# A helical minibinder for a DUF5678 protein

The target was a DUF5678 domain-containing protein from Acidobacteriota, or possibly one domain of it.

Target sequence: MSAEALDSIKKQMAVLTKQEKFVLANYLLEQAKAEAETENGKNIEDDEAKRRQLEWLKTNREKYAGQYVALDGDKLVGHGATIREAHEQAKQNGVKSAFLVRVFAEETTVSAGL

Its site took in the N-terminal helices, a strand with its flanking loops, and neighbouring helices. The binder was a 63-residue, three-helix minibinder that began without a reliably modelled position on the target.

Starting binder: SNEYERLLERQAPAYIEDAKRGKVEPEEASRLFLNNALRLVSLEEAIRHFIRFMPALERRLAQ

In silico complex, binder last:
């Protein structure tokens, strides 16, 4: 990472609250640990899980377009019009760290508008 | 890969618009986008996406 890129990161982080910076630091540390372990042998399973999640989103985009979904791998464990609804359903199914994502219809909304 | 990058690129404006319209707090939109980025791409790529996301969010909220 160049010194110019690092300086840009520092400037952008200045807009974050103290709590947001702490959350970001924790996530980055956790991800760095996971990436080190992945390089040692878990890379293939990670790629397959990501691919299955993308396939789920492609297959189900019409049904859930405009909603938030909670996925445990490629299994739907929550959904709703709000993040809270999807997250609470996932917790009811015993999944505390579900992948929360907004579902889109096939067309790119931003590209069409910009 | 390209597919994960495209998904993140589509997610960013949707979260920003949801925040602009008051459907989600800006702080929550920021955390959701970062969490998605960290799950879909490498740490370095996630940081680059987040750095672009935050100014775009602020610009949209100021409009």
């Amino acid at each position: 990472m160049s010194a110019e890129a690092l300086d840009s990161i520092k400037k952008q982080m200045a807009v974050l609250t103290k709590q947001e910076k702490f959350v970001l630091a924790n996530y980055l540390l956790e991800q760095a640990k996971a990436e080190a372990e992945t390089e040692n042998g878990k890379n293939i399973e990670d790629d397959e899980a990501k691919r299955r999640q993308l396939e789920w989103l492609k297959t189900n985009r019409e049904k859930y377009a405009g909603q938030y979904v909670a996925l445990d791998g490629d299994k739907l464990v929550g959904h709703g019009a709000t993040i809270r609804e999807a997250h609470e359903q996932a917790k009811q199914n015993g999944v505390k760290s579900a992948f929360l994502v907004r579902v889109f219809a096939e067309e790119t909304t931003v590209s069409a508008g910009l | 890969s390209n597919e994960y990058e495209r998904l993140l690129e589509r997610q960013a404006p949707a979260y920003i618009e949801d925040a602009k319209r008051g459907k989600v707090e800006p702080e929550e939109a920021s955390r959701l986008f970062l969490n998605n980025a960290l799950r879909l791409v490498s740490l370095e790529e996630a940081i680059r996406h987040f750095i672009r996301f935050m100014p775009a969010l602020e610009r949209r909220l100021a409009q």

All structures and binding outcomes here came from computation, and none from experiment. Each round made its swaps on the best design so far and was judged against it.

## Across the binder's three helices

Round 1 made the swap L32Q in binder helix 2, and predicted binding was unchanged. A polar amide replaced a hydrophobic side chain, but neither version docked convincingly, so there were no contacts to compare.

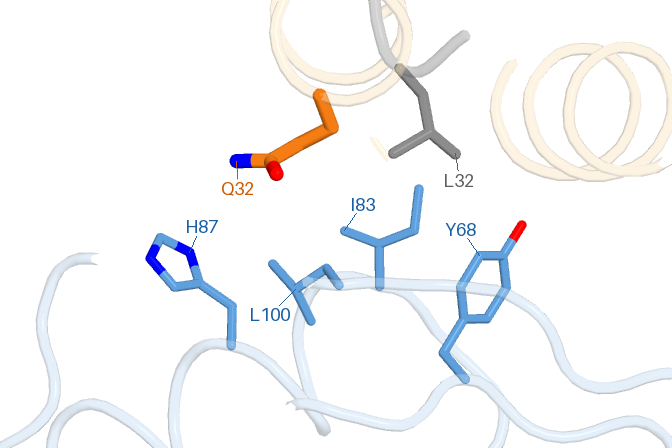
L32Q near target Ile83, His87 and Leu100, with the old side chain gray, the new one orange and target residues blue. Dashes in these pictures mark polar contacts in a single prediction; the text goes by what most predictions agree on, which may be fewer bonds.

Round 2 paired Q11F with D18Q in helix 1 and was predicted to weaken binding. One swap added an aromatic ring and the other removed a negative charge. The placement remained uncertain, and the loss could not be assigned to either.

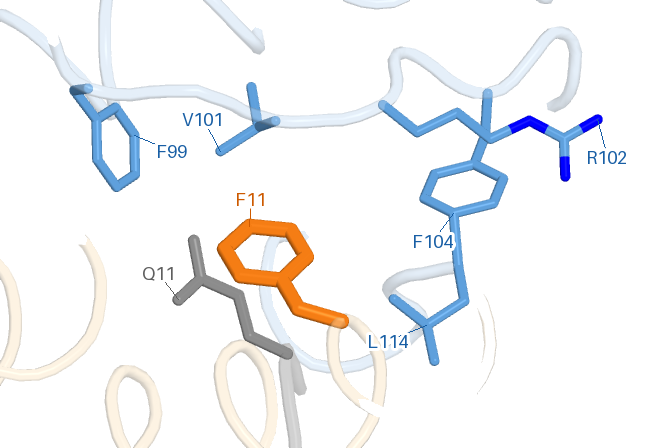
Q11F with target Phe99, Val101, Arg102 and Phe104.

With M54I in helix 3, round 3 left the modelled interface about level. The branched Ile54 lay against target Glu20, whereas methionine had no dependable placement, but this touch brought no advantage.

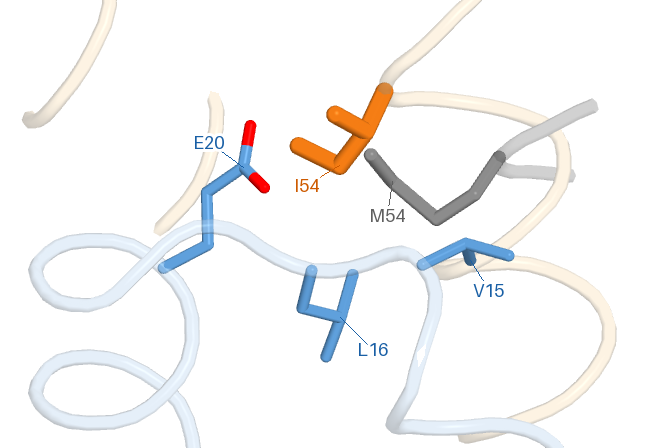
M54I beside target Val15, Leu16 and Glu20.

Round 4 tried L43F, also in helix 3, with no real change in predicted binding. The binder was no more settled with the larger ring than with leucine.

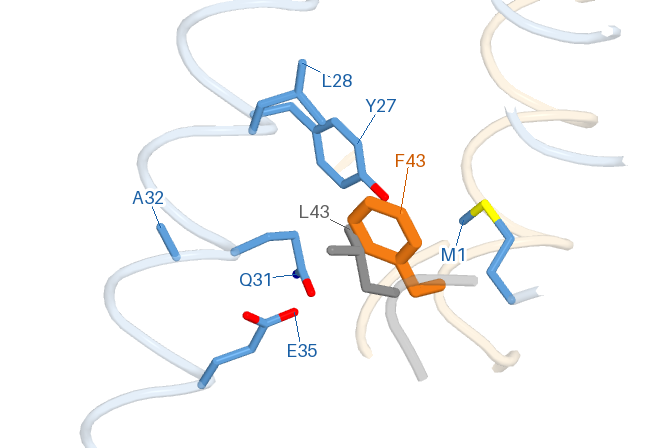
L43F with target Tyr27, Leu28 and Gln31.

In round 5, I47G came out about even by the score. Glycine removed a hydrophobic side chain and generally destabilizes helices, but without a defined interface there may have been little to lose.

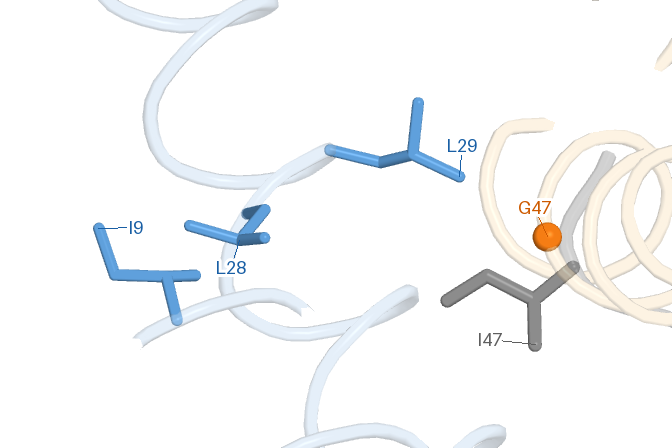
I47G near target Ile9, Leu28 and Leu29.

Round 6 introduced E3D near the start of helix 1, and predicted binding held steady. The acid was shortened and its charge kept, and the docking stayed unresolved.

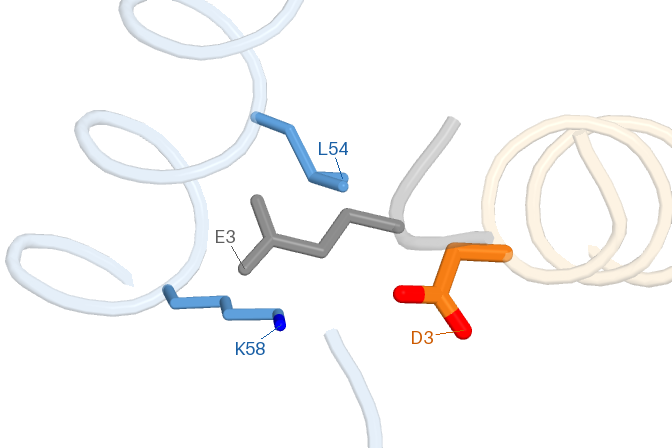
E3D with target Leu54 and Lys58.

M54V, in round 7, made no appreciable difference to the prediction. Like isoleucine, the smaller valine rested on target Glu20 without benefit. The starting sequence remained the best design so far.

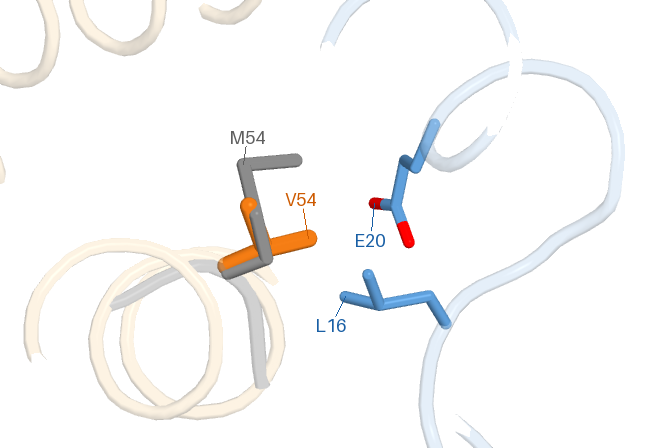
M54V near target Leu16 and Glu20, with the old binder laid onto the new pose.

Round 8 made P55R in helix 3, and the modelled interface improved. Arg55 held no consistent contact with the target at this stage, so contacts did not explain the gain. Proline lacks the backbone NH needed for helical hydrogen bonding, and replacing it may have regularized the helix. The swap was carried forward, and this design had a pose in which contacts could be followed.

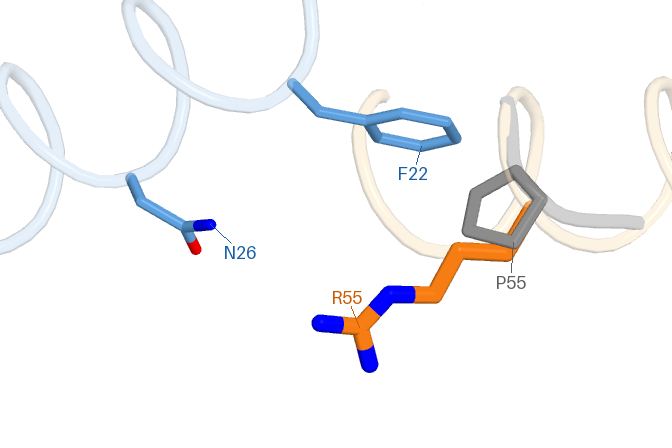
P55R with target Phe22 and Asn26, the old binder laid onto the new pose.

## The target's strand and the surfaces beside it

Round 9 tested R39Q in helix 2, and predicted binding stayed about the same. Glutamine, like arginine, hydrogen-bonded to the backbone of target Ser97 and packed against Phe99, while contacts shifted around target Ile83, His87 and Leu100. The positive charge seemed dispensable in this setting, but Arg39 stayed.

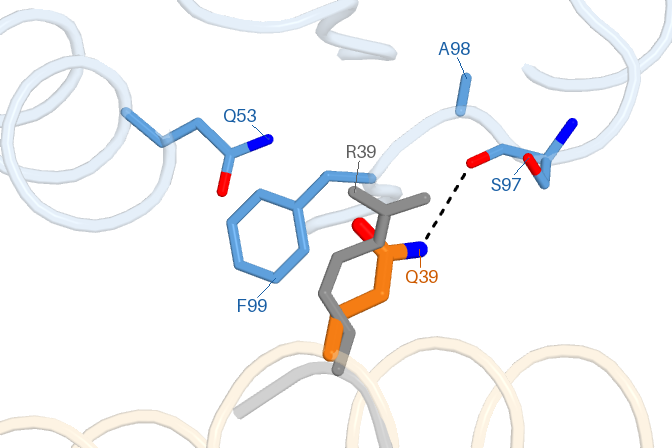
R39Q among target Gln53, Ser97, Ala98 and Phe99.

D18A in helix 1 followed in round 10 and was neither superior nor inferior by the score. Binder Asp18 had packed against target Tyr68 and hydrogen-bonded to it, whereas alanine only grazed Tyr68 and Ile83. Elsewhere, binder Arg10 lost a salt bridge to target Glu107, and binder Leu7 and Arg39 gained contacts. The aspartate apparently contributed little on balance.

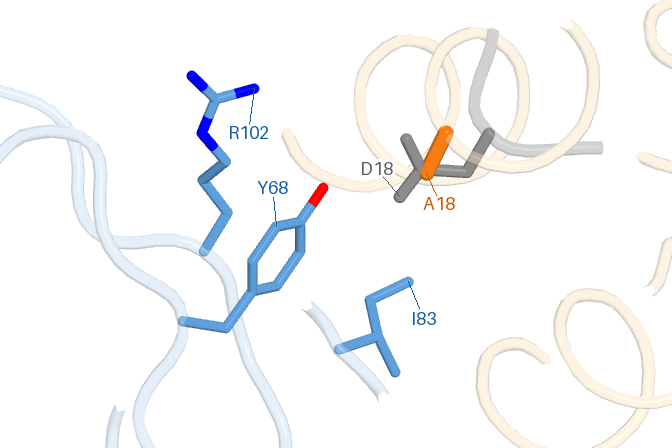
D18A near target Tyr68, Ile83 and Arg102.

Round 11 brought F50Y to helix 3, leaving predicted binding essentially unchanged. The phenylalanine had no lasting target contact, and tyrosine, with its added hydroxyl, merely brushed target Leu16, Glu20 and Val23. Binder Arg31 picked up contacts with target Tyr27, but the swap was not kept.

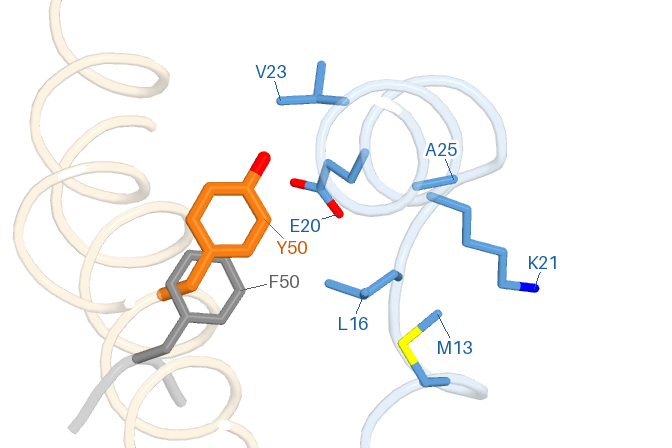
F50Y with target Leu16, Glu20 and Val23.

In round 12, D18Q alone was predicted to strengthen binding greatly. Where aspartate had reached only target Tyr68, glutamine packed against Tyr68, Thr82 and Ile83 and hydrogen-bonded to the Ile83 backbone. The backbone of binder Gly22 also bonded to target Arg84, and helix 1 gained packing on target Leu54 and Leu57, although binder Tyr15 and Leu32 lost some of theirs.

Since alanine had removed the charge to no effect, the benefit probably came from glutamine's reach and its amide, which can donate a hydrogen bond as well as accept one. This became the best design so far. The same swap had been part of the unfavorable pair in round 2, but alongside Q11F and with Pro55 still present.

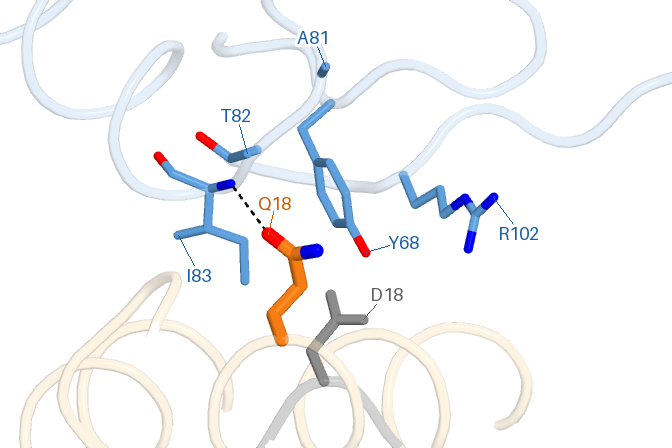
D18Q against target Tyr68, Thr82 and Ile83.

Round 13 returned to R39Q, and this time the modelled interface deteriorated. Binder Arg39 had by now been bonding to both the side chain and the backbone of target Ser97. Glutamine kept the backbone bond and the Phe99 packing but traded the Ser97 side chain for target Gln53. Binder Lys23, Glu28 and Ile47 also lost their respective contacts with target Arg84, His87 and Gln12. Arginine may have mattered more in this pose than in round 9, and it was retained.

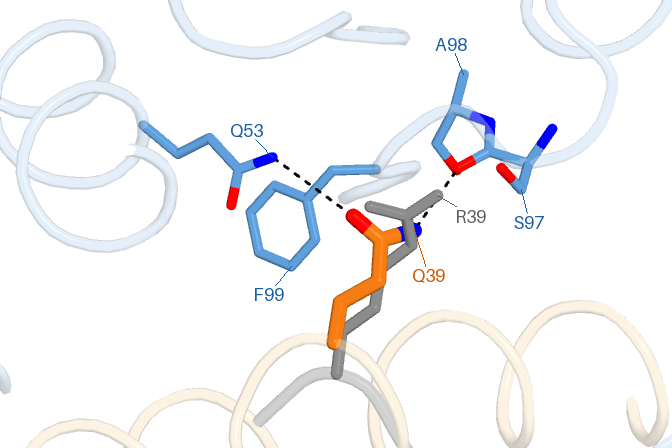
R39Q with target Gln53, Ser97 and Phe99.

## Helix 1 and the patch around target Ile83

Round 14 combined E3Y and Y15F, and predicted binding was improved. Binder Tyr3 packed on target Leu54 as glutamate had, but gave up the salt bridge to Lys58. Binder Phe15 stayed against target Ile83 and Leu100, without the hydrogen bond that tyrosine had made to the Leu100 backbone. Binder Leu7 also slipped off target Leu57.

The listed contacts thus did not account for the gain. Less polar side chains may have suited these hydrophobic surfaces, but neither swap was tested alone. Both were carried forward.

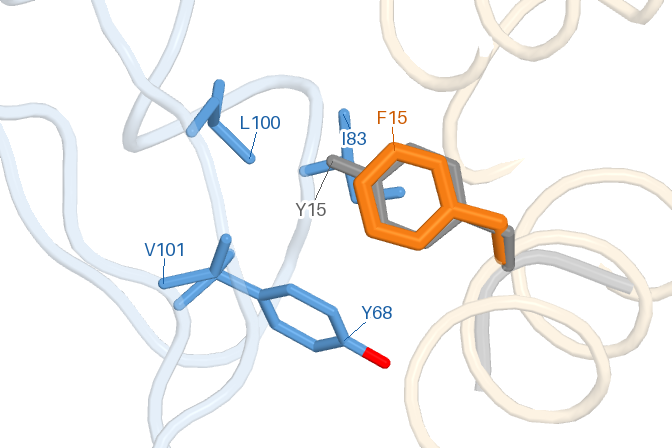
Y15F among target Tyr68, Ile83, Leu100 and Val101.

Round 15 made the reversion Q18D, which was far inferior by the score. Aspartate fell back to contacting only target Tyr68, abandoning Thr82 and Ile83. The backbone of binder Gly22 and Lys23 lost its hydrogen bonds to target Arg84, and binder Phe15 moved from target Leu100 to Tyr68. This supported the idea that Gln18 helped seat the nearby binder loop, and glutamine stayed.

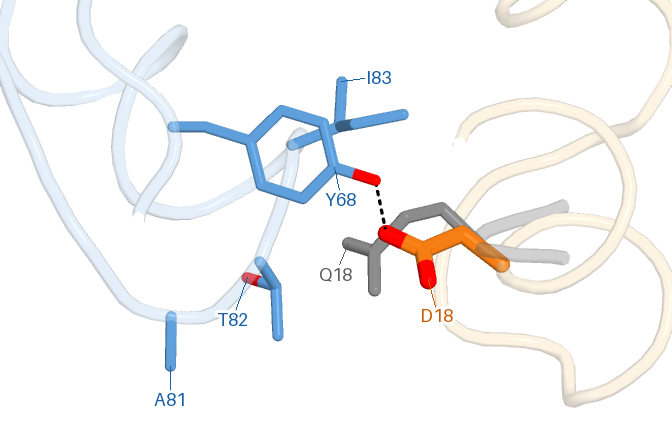
Q18D beside target Tyr68, Thr82 and Ile83.

When round 16 put Q18D and R39Q together, predicted binding was sharply reduced. The parent's contacts around target Ile83 and Ser97 gave way to a model with no trustworthy docking. Q18D alone had been very costly but had retained a pose, so weakening a second attachment may have left too little to orient the binder.

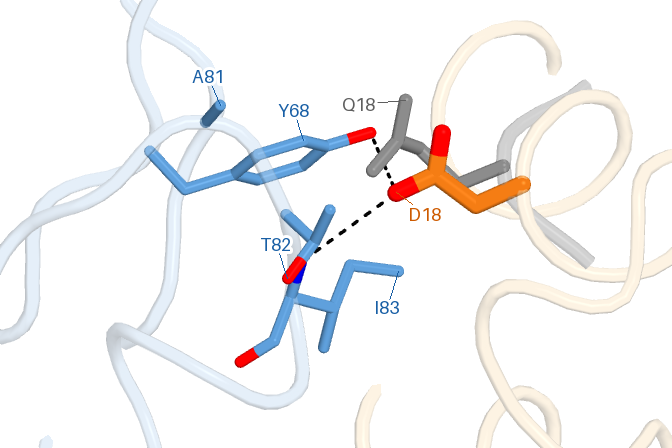
Q18D with target Tyr68, Ala81, Thr82 and Ile83.

Round 17 tried L7F in helix 1, and the modelled interface was about as good as before. Leucine had scarcely reached target Leu54, while phenylalanine packed against Leu54, Leu57, Phe99 and Val101. Binder Tyr3, Arg10 and Phe15 gained contacts too. The ring fitted this hydrophobic patch, but the contacts did not reveal why it earned nothing, and Leu7 was kept.

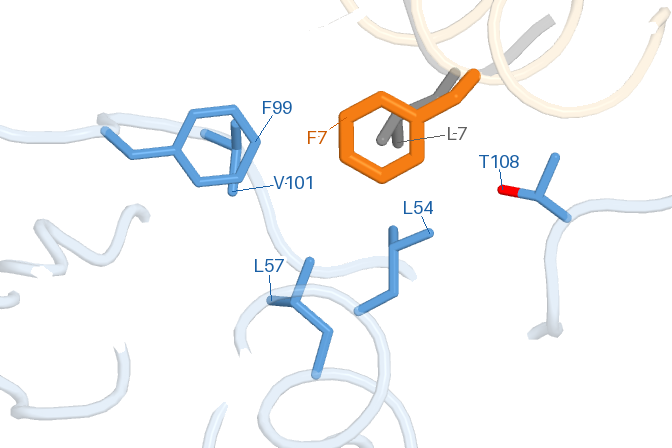
L7F among target Leu54, Leu57, Phe99 and Val101.

L32W in helix 2, the swap of round 18, was predicted to weaken binding severely. Leucine had rested on target His87, and tryptophan spread onto Ile83 and Leu100 as well. Meanwhile, binder Phe15 lost target Leu100, and binder Arg10 and Lys23 lost hydrogen bonds to the backbones of target Glu106 and Arg84. The bulky indole probably crowded Phe15 and displaced the surrounding interface.

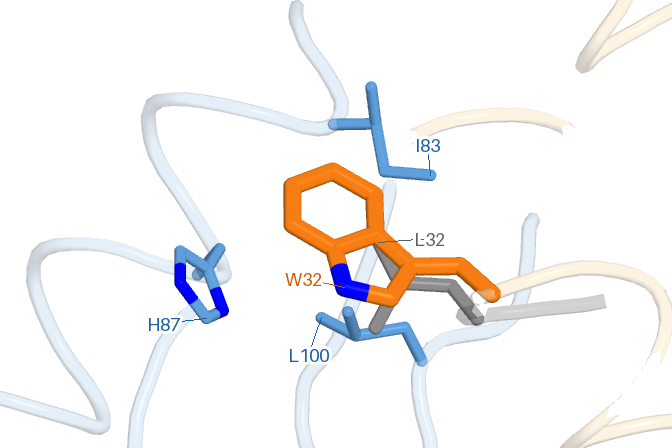
L32W against target Ile83, His87 and Leu100.

## What the target wants from a binder

The best design overall came from round 14 and carried E3Y, Y15F, D18Q and P55R. It was far superior to the start by the score, with a confidently modelled interface.

Final binder: SNYYERLLERQAPAFIEQAKRGKVEPEEASRLFLNNALRLVSLEEAIRHFIRFMRALERRLAQ

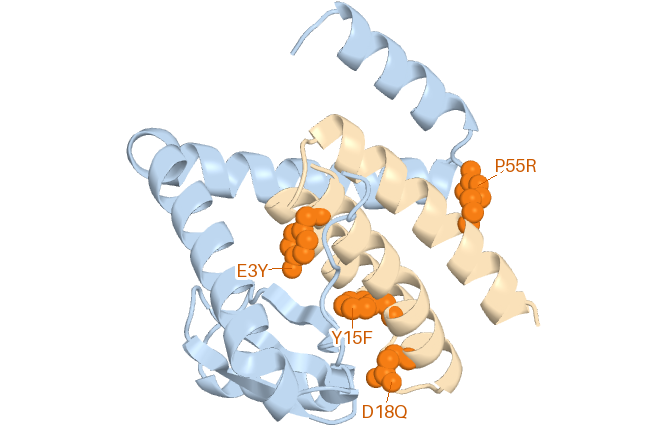
The whole final complex, target pale blue and binder pale orange, with side chains that differ from the start as orange spheres.

The predictions most clearly favored glutamine at binder position 18, long enough to pack on target Tyr68, Thr82 and Ile83 and bond to the Ile83 backbone. With Gln18 present, they preferred arginine at 39, against target Ser97 and Phe99. They favored Tyr3 and Phe15 as a pair, placing rings on target Leu54 and on Ile83 and Leu100. At 55 they preferred arginine to proline, and in the final model it bonded to the backbone of target Val15 and formed a salt bridge with Glu20.

Other support came from positions not tested individually in the docked design. Binder Gln11, Asn35 and Asn36 offered amides to the target backbone at Arg102, Ala98 and Leu100, and binder Arg10 paired with target Glu106. The hydrophobic binder residues Leu34, Leu38, Ile47 and Ile51 covered the target's N-terminal helices.

The predictions argued against shortening Gln18, giving up Arg39 once Gln18 was in place, or replacing Leu32 with something as bulky as tryptophan. Extra hydrophobic contact alone brought no predicted gain. The models favored side chains that fitted around target Ile83 and Leu100 while leaving the neighbouring backbone hydrogen bonds intact.